Interviewer: The target is a DUF2239 family protein from Pseudomonadota: VRFLGQQPLHEVRQRQRRSQSGRARQAQERAYHFMNAMAGDLPGFEEATRALFAGDREGFAERIAGWPTDVREHAAWLASDGES

The starting antibody Fv, numbered sequentially along each chain, is: VH: QVQLQESGPGLVKPSETLSLTCTVSGGSISNSDDLWGWIRQPPGKGLEWIGSILVIGFTKYNPSLKSRVTISVDTSKNQFSLKMNSMTAADTAVYYCARAGLLYDSSGRRVSGKAFDYWGQGTLVTVSS VL: QSALTQPPSVSGAPGQRVAISCTGSSAYIGADRRVHWYQQLPRTAPKLLIYGNSNRPSGVPDRFSGSQSGTSASLVITGLQPEDEADYFCQSSDSSTLVLVFGTGTKVTVL

Computed backbone of the complex, before any changes:
Amino acid sequence: VRFLGQQPLHEVRQRQRRSQSGRARQAQERAYHFMNAMAGDLPGFEEATRALFAGDREGFAERIAGWPTDVREHAAWLASDGES
Amino acid sequence: QVQLQESGPGLVKPSETLSLTCTVSGGSISNSDDLWGWIRQPPGKGLEWIGSILVIGFTKYNPSLKSRVTISVDTSKNQFSLKMNSMTAADTAVYYCARAGLLYDSSGRRVSGKAFDYWGQGTLVTVSS
Amino acid sequence: QSALTQPPSVSGAPGQRVAISCTGSSAYIGADRRVHWYQQLPRTAPKLLIYGNSNRPSGVPDRFSGSQSGTSASLVITGLQPEDEADYFCQSSDSSTLVLVFGTGTKVTVL
């Protein structure tokens, strides 16, 4: 079981089911796994992750703006279901 | 423990495509935040990173090789692969597959960058007519 | 030409201390750029020896230590033993692209 800050990941996913489609949730989970692998120690990772699962597109973009370019772009692409 | 094993031809003719596969055992490639990489070493020389892949589809390649390299994953076989086009004698080397997992320091913080903590034994590929 | 430069060779007698430098630009070595080290015994695959500048994986003896200062990283072997005779490589990544690079390699000879 993984945590997002002080919350178990399944609790974050349950709240998102109430506010989002299953397609959006799958995109968020793919983006999370990528970010955990490539950005987990970068500034703003926790806040970016919270914004991601909250569906806060502006907050997410703001928190990842300083990340290395290809990491930032790929995370954003995955979060938007790779269809931007 | 995670184990990696390279497989593929040991001899490739000039201009042909090298195709290598790395089989992973003792761990899973499909759910992993792990980075899976290919590294090569010409005989008697140093290490050169070729490229890496995350199972979700993110790839990075050495810029000097990018135009002729493709790395892919087959989750159903727990494998990842390297294709390298237009082989020349300069590509003769031992080819390794390796894993860069999540690593933590003594305070429990995520270590930045990627360090390859598991390696295959390597396979020599000779490019000769 | 390599982004990470190491001396080609160092040597020491058993029991002595040897140090291997790894020098690069701030894009590869700095306070926020972590350096990893590998040991490669003859005709074997590299083995992760030090990661994140100074952390030892389980099973690596404490006579191996790593550090970073400025744009240089260092691997130190104390109490040098005959089995330490190997090639040693540092490794890092570009801060803006995350492209991985290995150092030029250092052969350690035990006299």

Designer: All structures and binding effects here come from prediction, not from laboratory measurement.

Interviewer: What does heavy F58I do?

Designer: It brings a large predicted loss. In CDR-H2, heavy F58 rests against target F34, D70 and H74. With isoleucine, the complex cannot be placed reliably. A short, branched side chain probably cannot replace the ring's broad face.

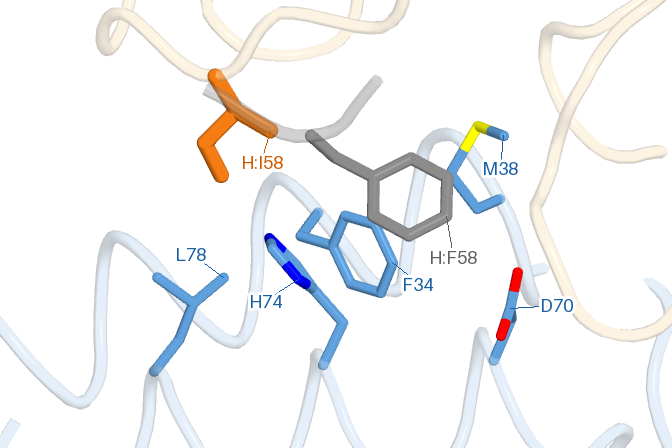
Heavy F58I is shown near target F34, D70 and H74, with the old side chain gray, the new one orange and target residues blue. Each close-up shows one of several predicted models, with close polar atoms joined by dashes; the description keeps to bonds found in a majority of the models.

Interviewer: And heavy G113K, in CDR-H3?

Designer: That is predicted to diminish binding. Glycine only grazes target D41, and lysine finds no lasting partner despite that nearby acid. Heavy R110 also loses its hydrogen bond to the backbone of target N36, suggesting that the added bulk disturbs the loop.

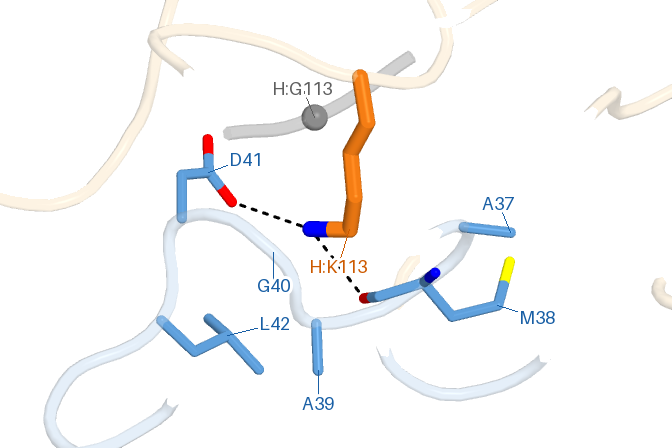
Heavy G113K is shown near target G40 and D41, with the old binder overlaid on the new pose.

Interviewer: How does heavy K60N fare?

Designer: It gives a predicted loss. This CDR-H2 lysine forms a salt bridge with target D70. Asparagine, shorter and uncharged, keeps no consistent contact, so the charge pair appears to matter.

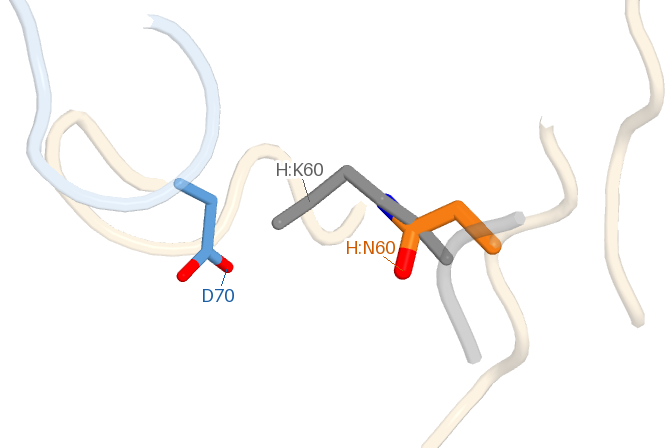
Heavy K60N is shown with target D70.

Interviewer: What about light S96R?

Designer: Predicted binding is about the same. The CDR-L3 serine brushes target P68 and T69, while arginine brushes only P68. Its charge finds no partner, and the baseline keeps serine.

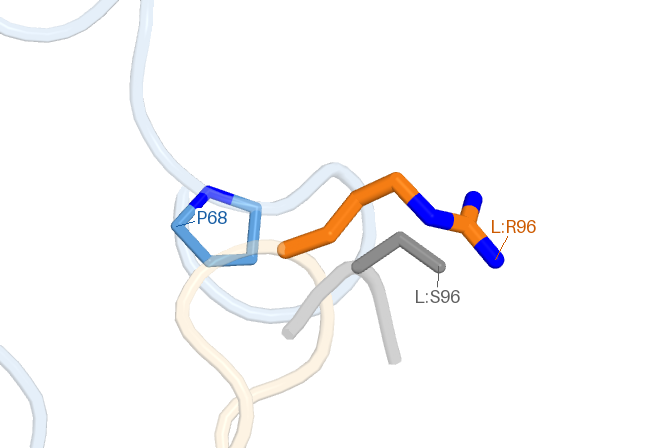
Light S96R is shown with target P68.

Interviewer: What happens with heavy R110A?

Designer: There is little predicted change. In CDR-H3, arginine hydrogen-bonds to target N36, including its backbone, and lies against target G40. Alanine gives up all of that, but heavy S112 settles against G40, perhaps compensating. The baseline retains arginine.

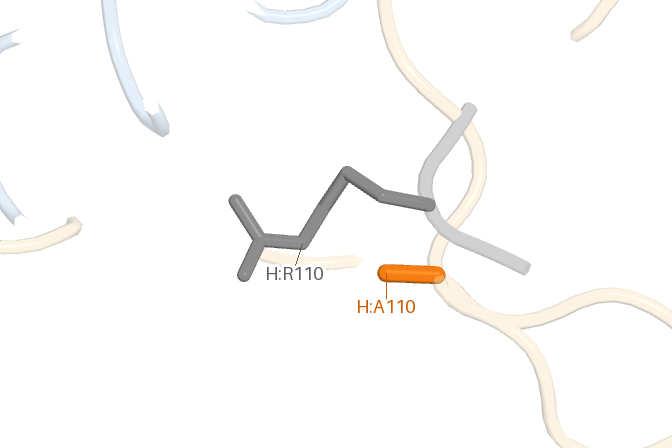
Heavy R110A is shown with the old binder overlaid on the new pose and no target residue close enough to draw.

Interviewer: And heavy I56T, in CDR-H2?

Designer: This variant is predicted to boost binding. Isoleucine leans on target F34, whereas threonine sits against target H74 and L78 and hydrogen-bonds to H74. Offering both a hydroxyl and a methyl seems to suit this partly polar patch. T56 enters the baseline.

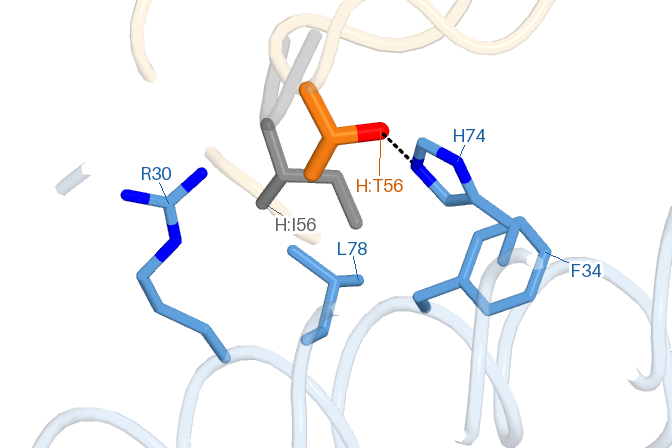
Heavy I56T is shown among target F34, H74 and L78.

Interviewer: What does heavy T56V do from there?

Designer: The result is a predicted loss. Valine still touches target L78 but loses both the hydrogen bond and the packing with H74, although heavy R110 adds contact with target N36. Valine has nearly threonine's shape, which points to the hydroxyl as the useful feature.

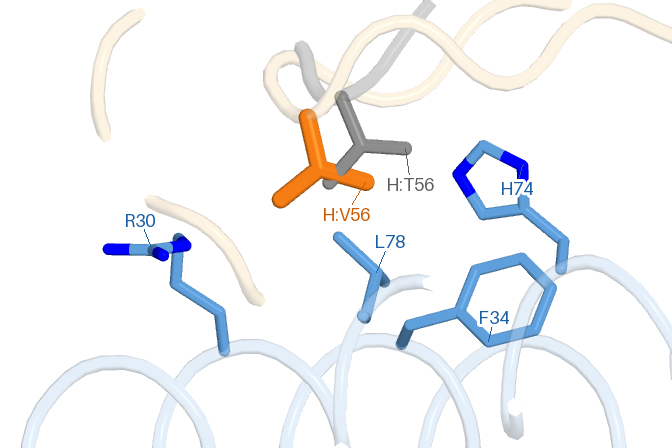
Heavy T56V is shown near target H74 and L78.

Interviewer: And heavy T56L?

Designer: Leucine is also predicted to diminish binding. It lies against target R30 and F34 instead of H74 and L78. Extra hydrophobic surface apparently cannot make up for the hydrogen bond, and threonine stays.

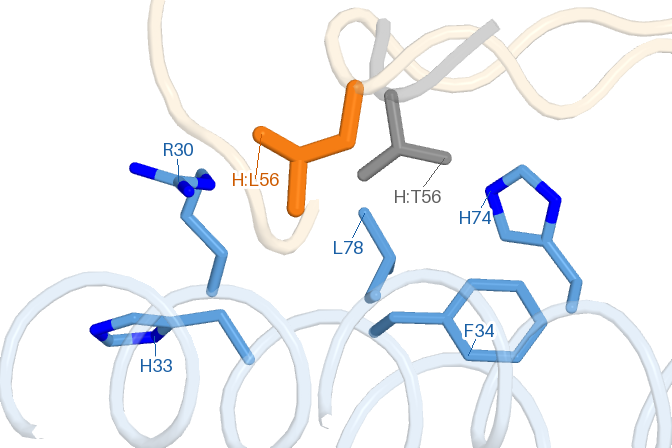
Heavy T56L is shown among target R30, F34, H74 and L78.

Interviewer: How about light L98T, in CDR-L3?

Designer: A predicted loss follows. Leucine nestles against target M38, L42 and P68, while threonine only skims M38, P68 and V71. Heavy T56 also loses packing with target H74. Heavy R109 gains a salt bridge to target E46 and heavy R110 gains contact with target N36, but these seem not to offset leaving a hydrophobic patch poorly covered.

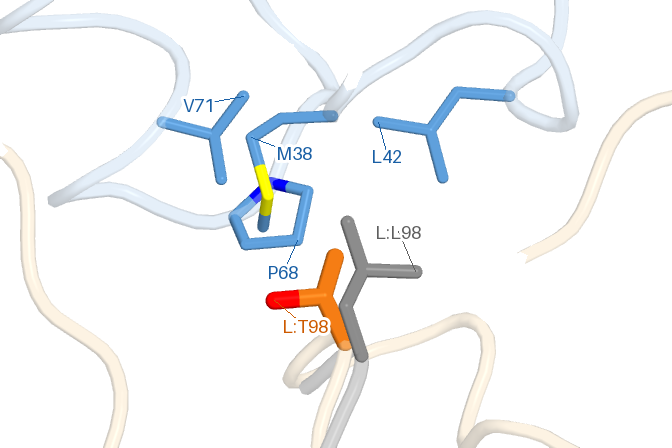
Light L98T is shown among target M38, L42, P68 and V71.

Interviewer: What comes of light D32S?

Designer: Predicted binding hardly moves. Either residue at this CDR-L1 position makes only glancing contact with target D41, so removing the negative charge seems to matter little. Heavy R110 drops a hydrogen bond to target N36, and the baseline is unchanged.

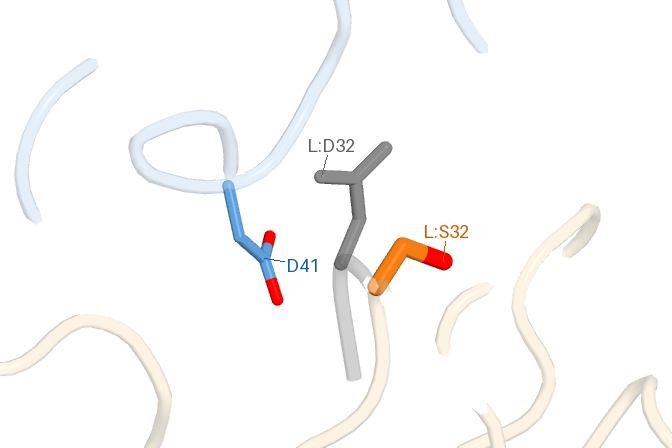
Light D32S is shown with target D41.

Interviewer: And heavy L54P, in CDR-H2?

Designer: It is predicted to diminish binding sharply. Leucine covers target F34, A37 and M38, while proline keeps only M38. Heavy T56 loses its hydrogen bond and packing with target H74, and light L98 leaves target P68. Heavy D33 gains a hydrogen bond to target N36 and heavy L35 meets M38, but proline's rigid backbone probably distorts the loop.

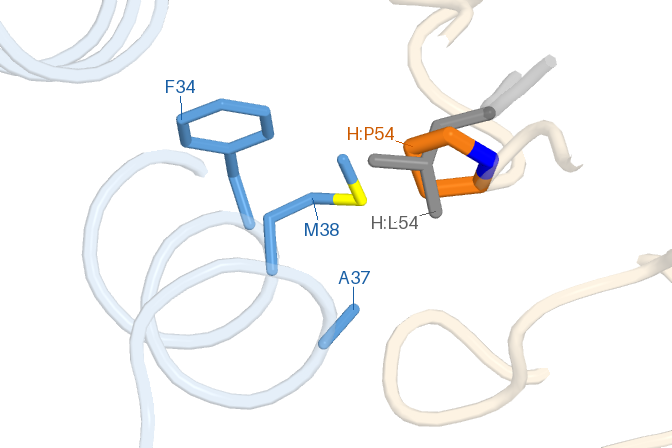
Heavy L54P is shown beside target F34, A37 and M38.

Interviewer: What about heavy S112N?

Designer: The prediction is essentially unchanged. Both small polar residues rest against target D41 from CDR-H3, so asparagine adds nothing evident. Serine stays.

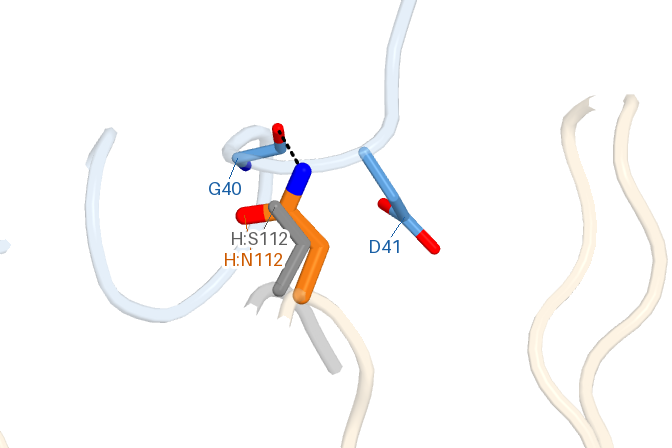
Heavy S112N is shown near target G40 and D41.

Interviewer: How does heavy S32L fare, in CDR-H1?

Designer: It yields a predicted gain. Serine touches target H33, and leucine keeps that contact while reaching target R30. The larger nonpolar side chain plausibly covers more of this helix. L32 is carried forward.

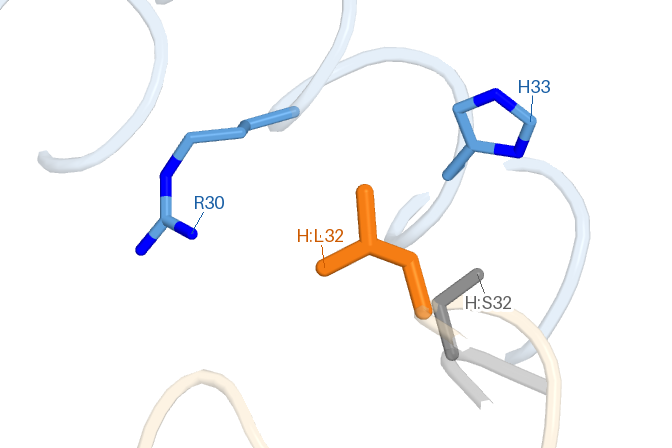
Heavy S32L is shown with target R30 and H33.

Interviewer: And heavy L54H?

Designer: Histidine is predicted to boost binding. In this baseline leucine contacts target F34 and M38, whereas histidine keeps only F34. Heavy L35 takes over at M38, and heavy K114 gains a hydrogen bond to the M38 backbone and a salt bridge with target D41. Heavy L32 loses target R30, and heavy T56 loses its packing with target H74. The benefit may come from this wider rearrangement, and H54 joins the baseline.

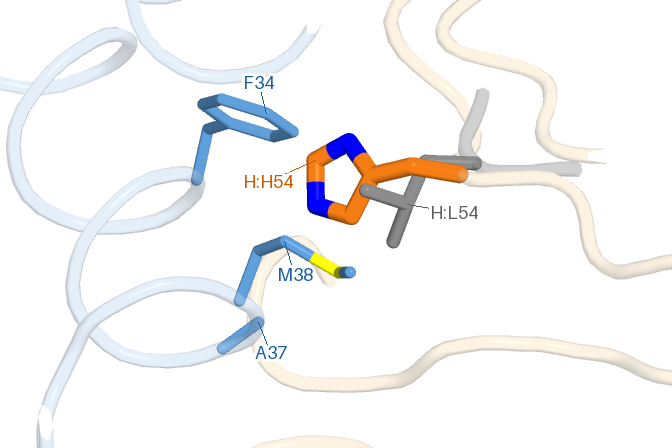
Heavy L54H is shown beside target F34, A37 and M38.

Interviewer: What does heavy F58L do?

Designer: It gives a predicted loss. Leucine touches the same target residues as phenylalanine: F34, M38, D70, V71 and H74. Elsewhere, heavy L32 reaches target R30, heavy S112 meets target G40, and light R33 hydrogen-bonds to the backbone of target D41. The contacts don't explain the loss, though together with isoleucine's result it suggests the aromatic ring fits best.

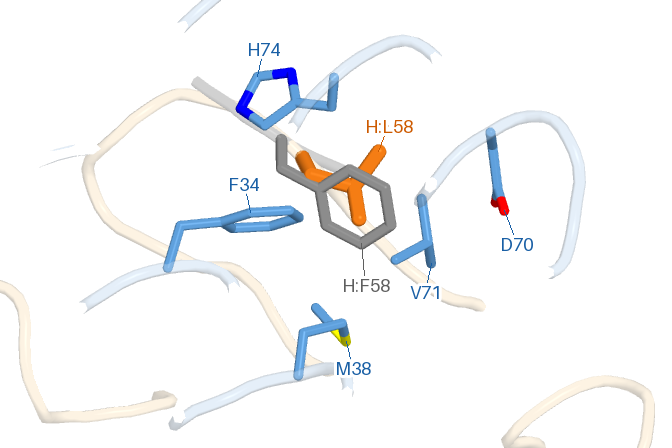
Heavy F58L is shown among target F34, M38, D70, V71 and H74.

Interviewer: And heavy H54M?

Designer: Methionine is predicted to diminish binding. It touches target M38 as well as F34, much as leucine does. Heavy L32 and L102 gain contact with target R30 and A37, respectively, but heavy L35 leaves M38 and heavy K114 loses its bonds to M38 and D41. That supports the idea that histidine helps through other binder residues.

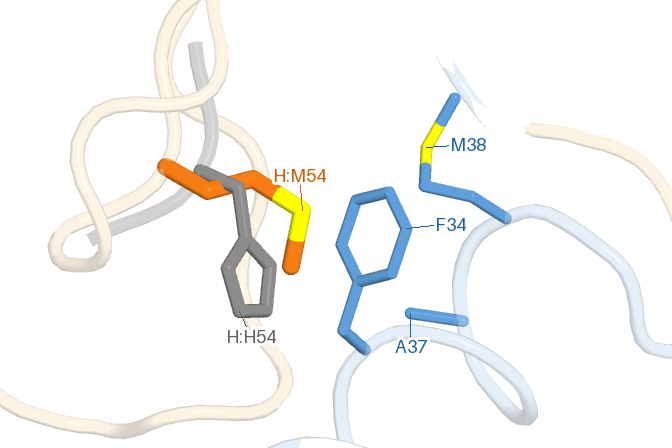
Heavy H54M is shown beside target F34, A37 and M38.

Interviewer: Which design comes out best?

Designer: Heavy S32L/L54H/I56T, with a confidently modelled interface and a large predicted gain over the start: VH: QVQLQESGPGLVKPSETLSLTCTVSGGSISNLDDLWGWIRQPPGKGLEWIGSIHVTGFTKYNPSLKSRVTISVDTSKNQFSLKMNSMTAADTAVYYCARAGLLYDSSGRRVSGKAFDYWGQGTLVTVSS VL: QSALTQPPSVSGAPGQRVAISCTGSSAYIGADRRVHWYQQLPRTAPKLLIYGNSNRPSGVPDRFSGSQSGTSASLVITGLQPEDEADYFCQSSDSSTLVLVFGTGTKVTVL

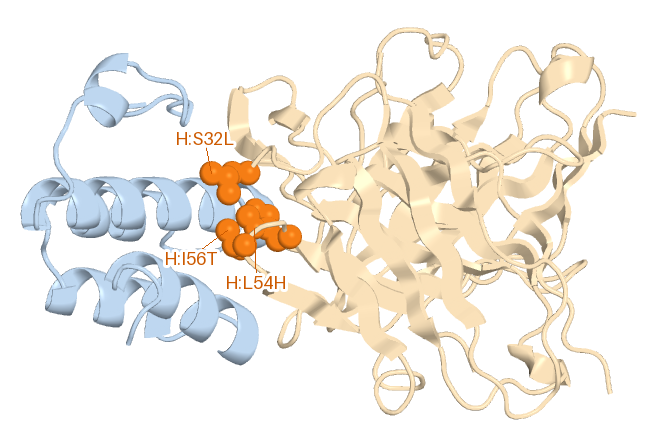
The final complex shows the target in pale blue, the binder in pale orange and the mutated side chains as orange spheres.

Interviewer: What does this target want from a binder?

Designer: The predictions favor an aromatic ring at heavy 58 against target F34, M38, V71 and H74, and leucine at light 98 over target M38, L42 and P68. Around these, they favor threonine's hydroxyl at heavy 56 for target H74, lysine at heavy 60 for target D70, and leucine at heavy 32 beside target H33. Histidine does best at heavy 54, against target F34, apparently letting heavy K114 pair with target D41.

Light 32 and 96 and heavy 110 and 112 tolerate the mutations tried. The predictions argue against proline or methionine at heavy 54, purely hydrophobic side chains at heavy 56, aliphatic replacements at heavy 58, losing the charge at heavy 60, lysine in place of heavy G113, and a small polar residue at light 98.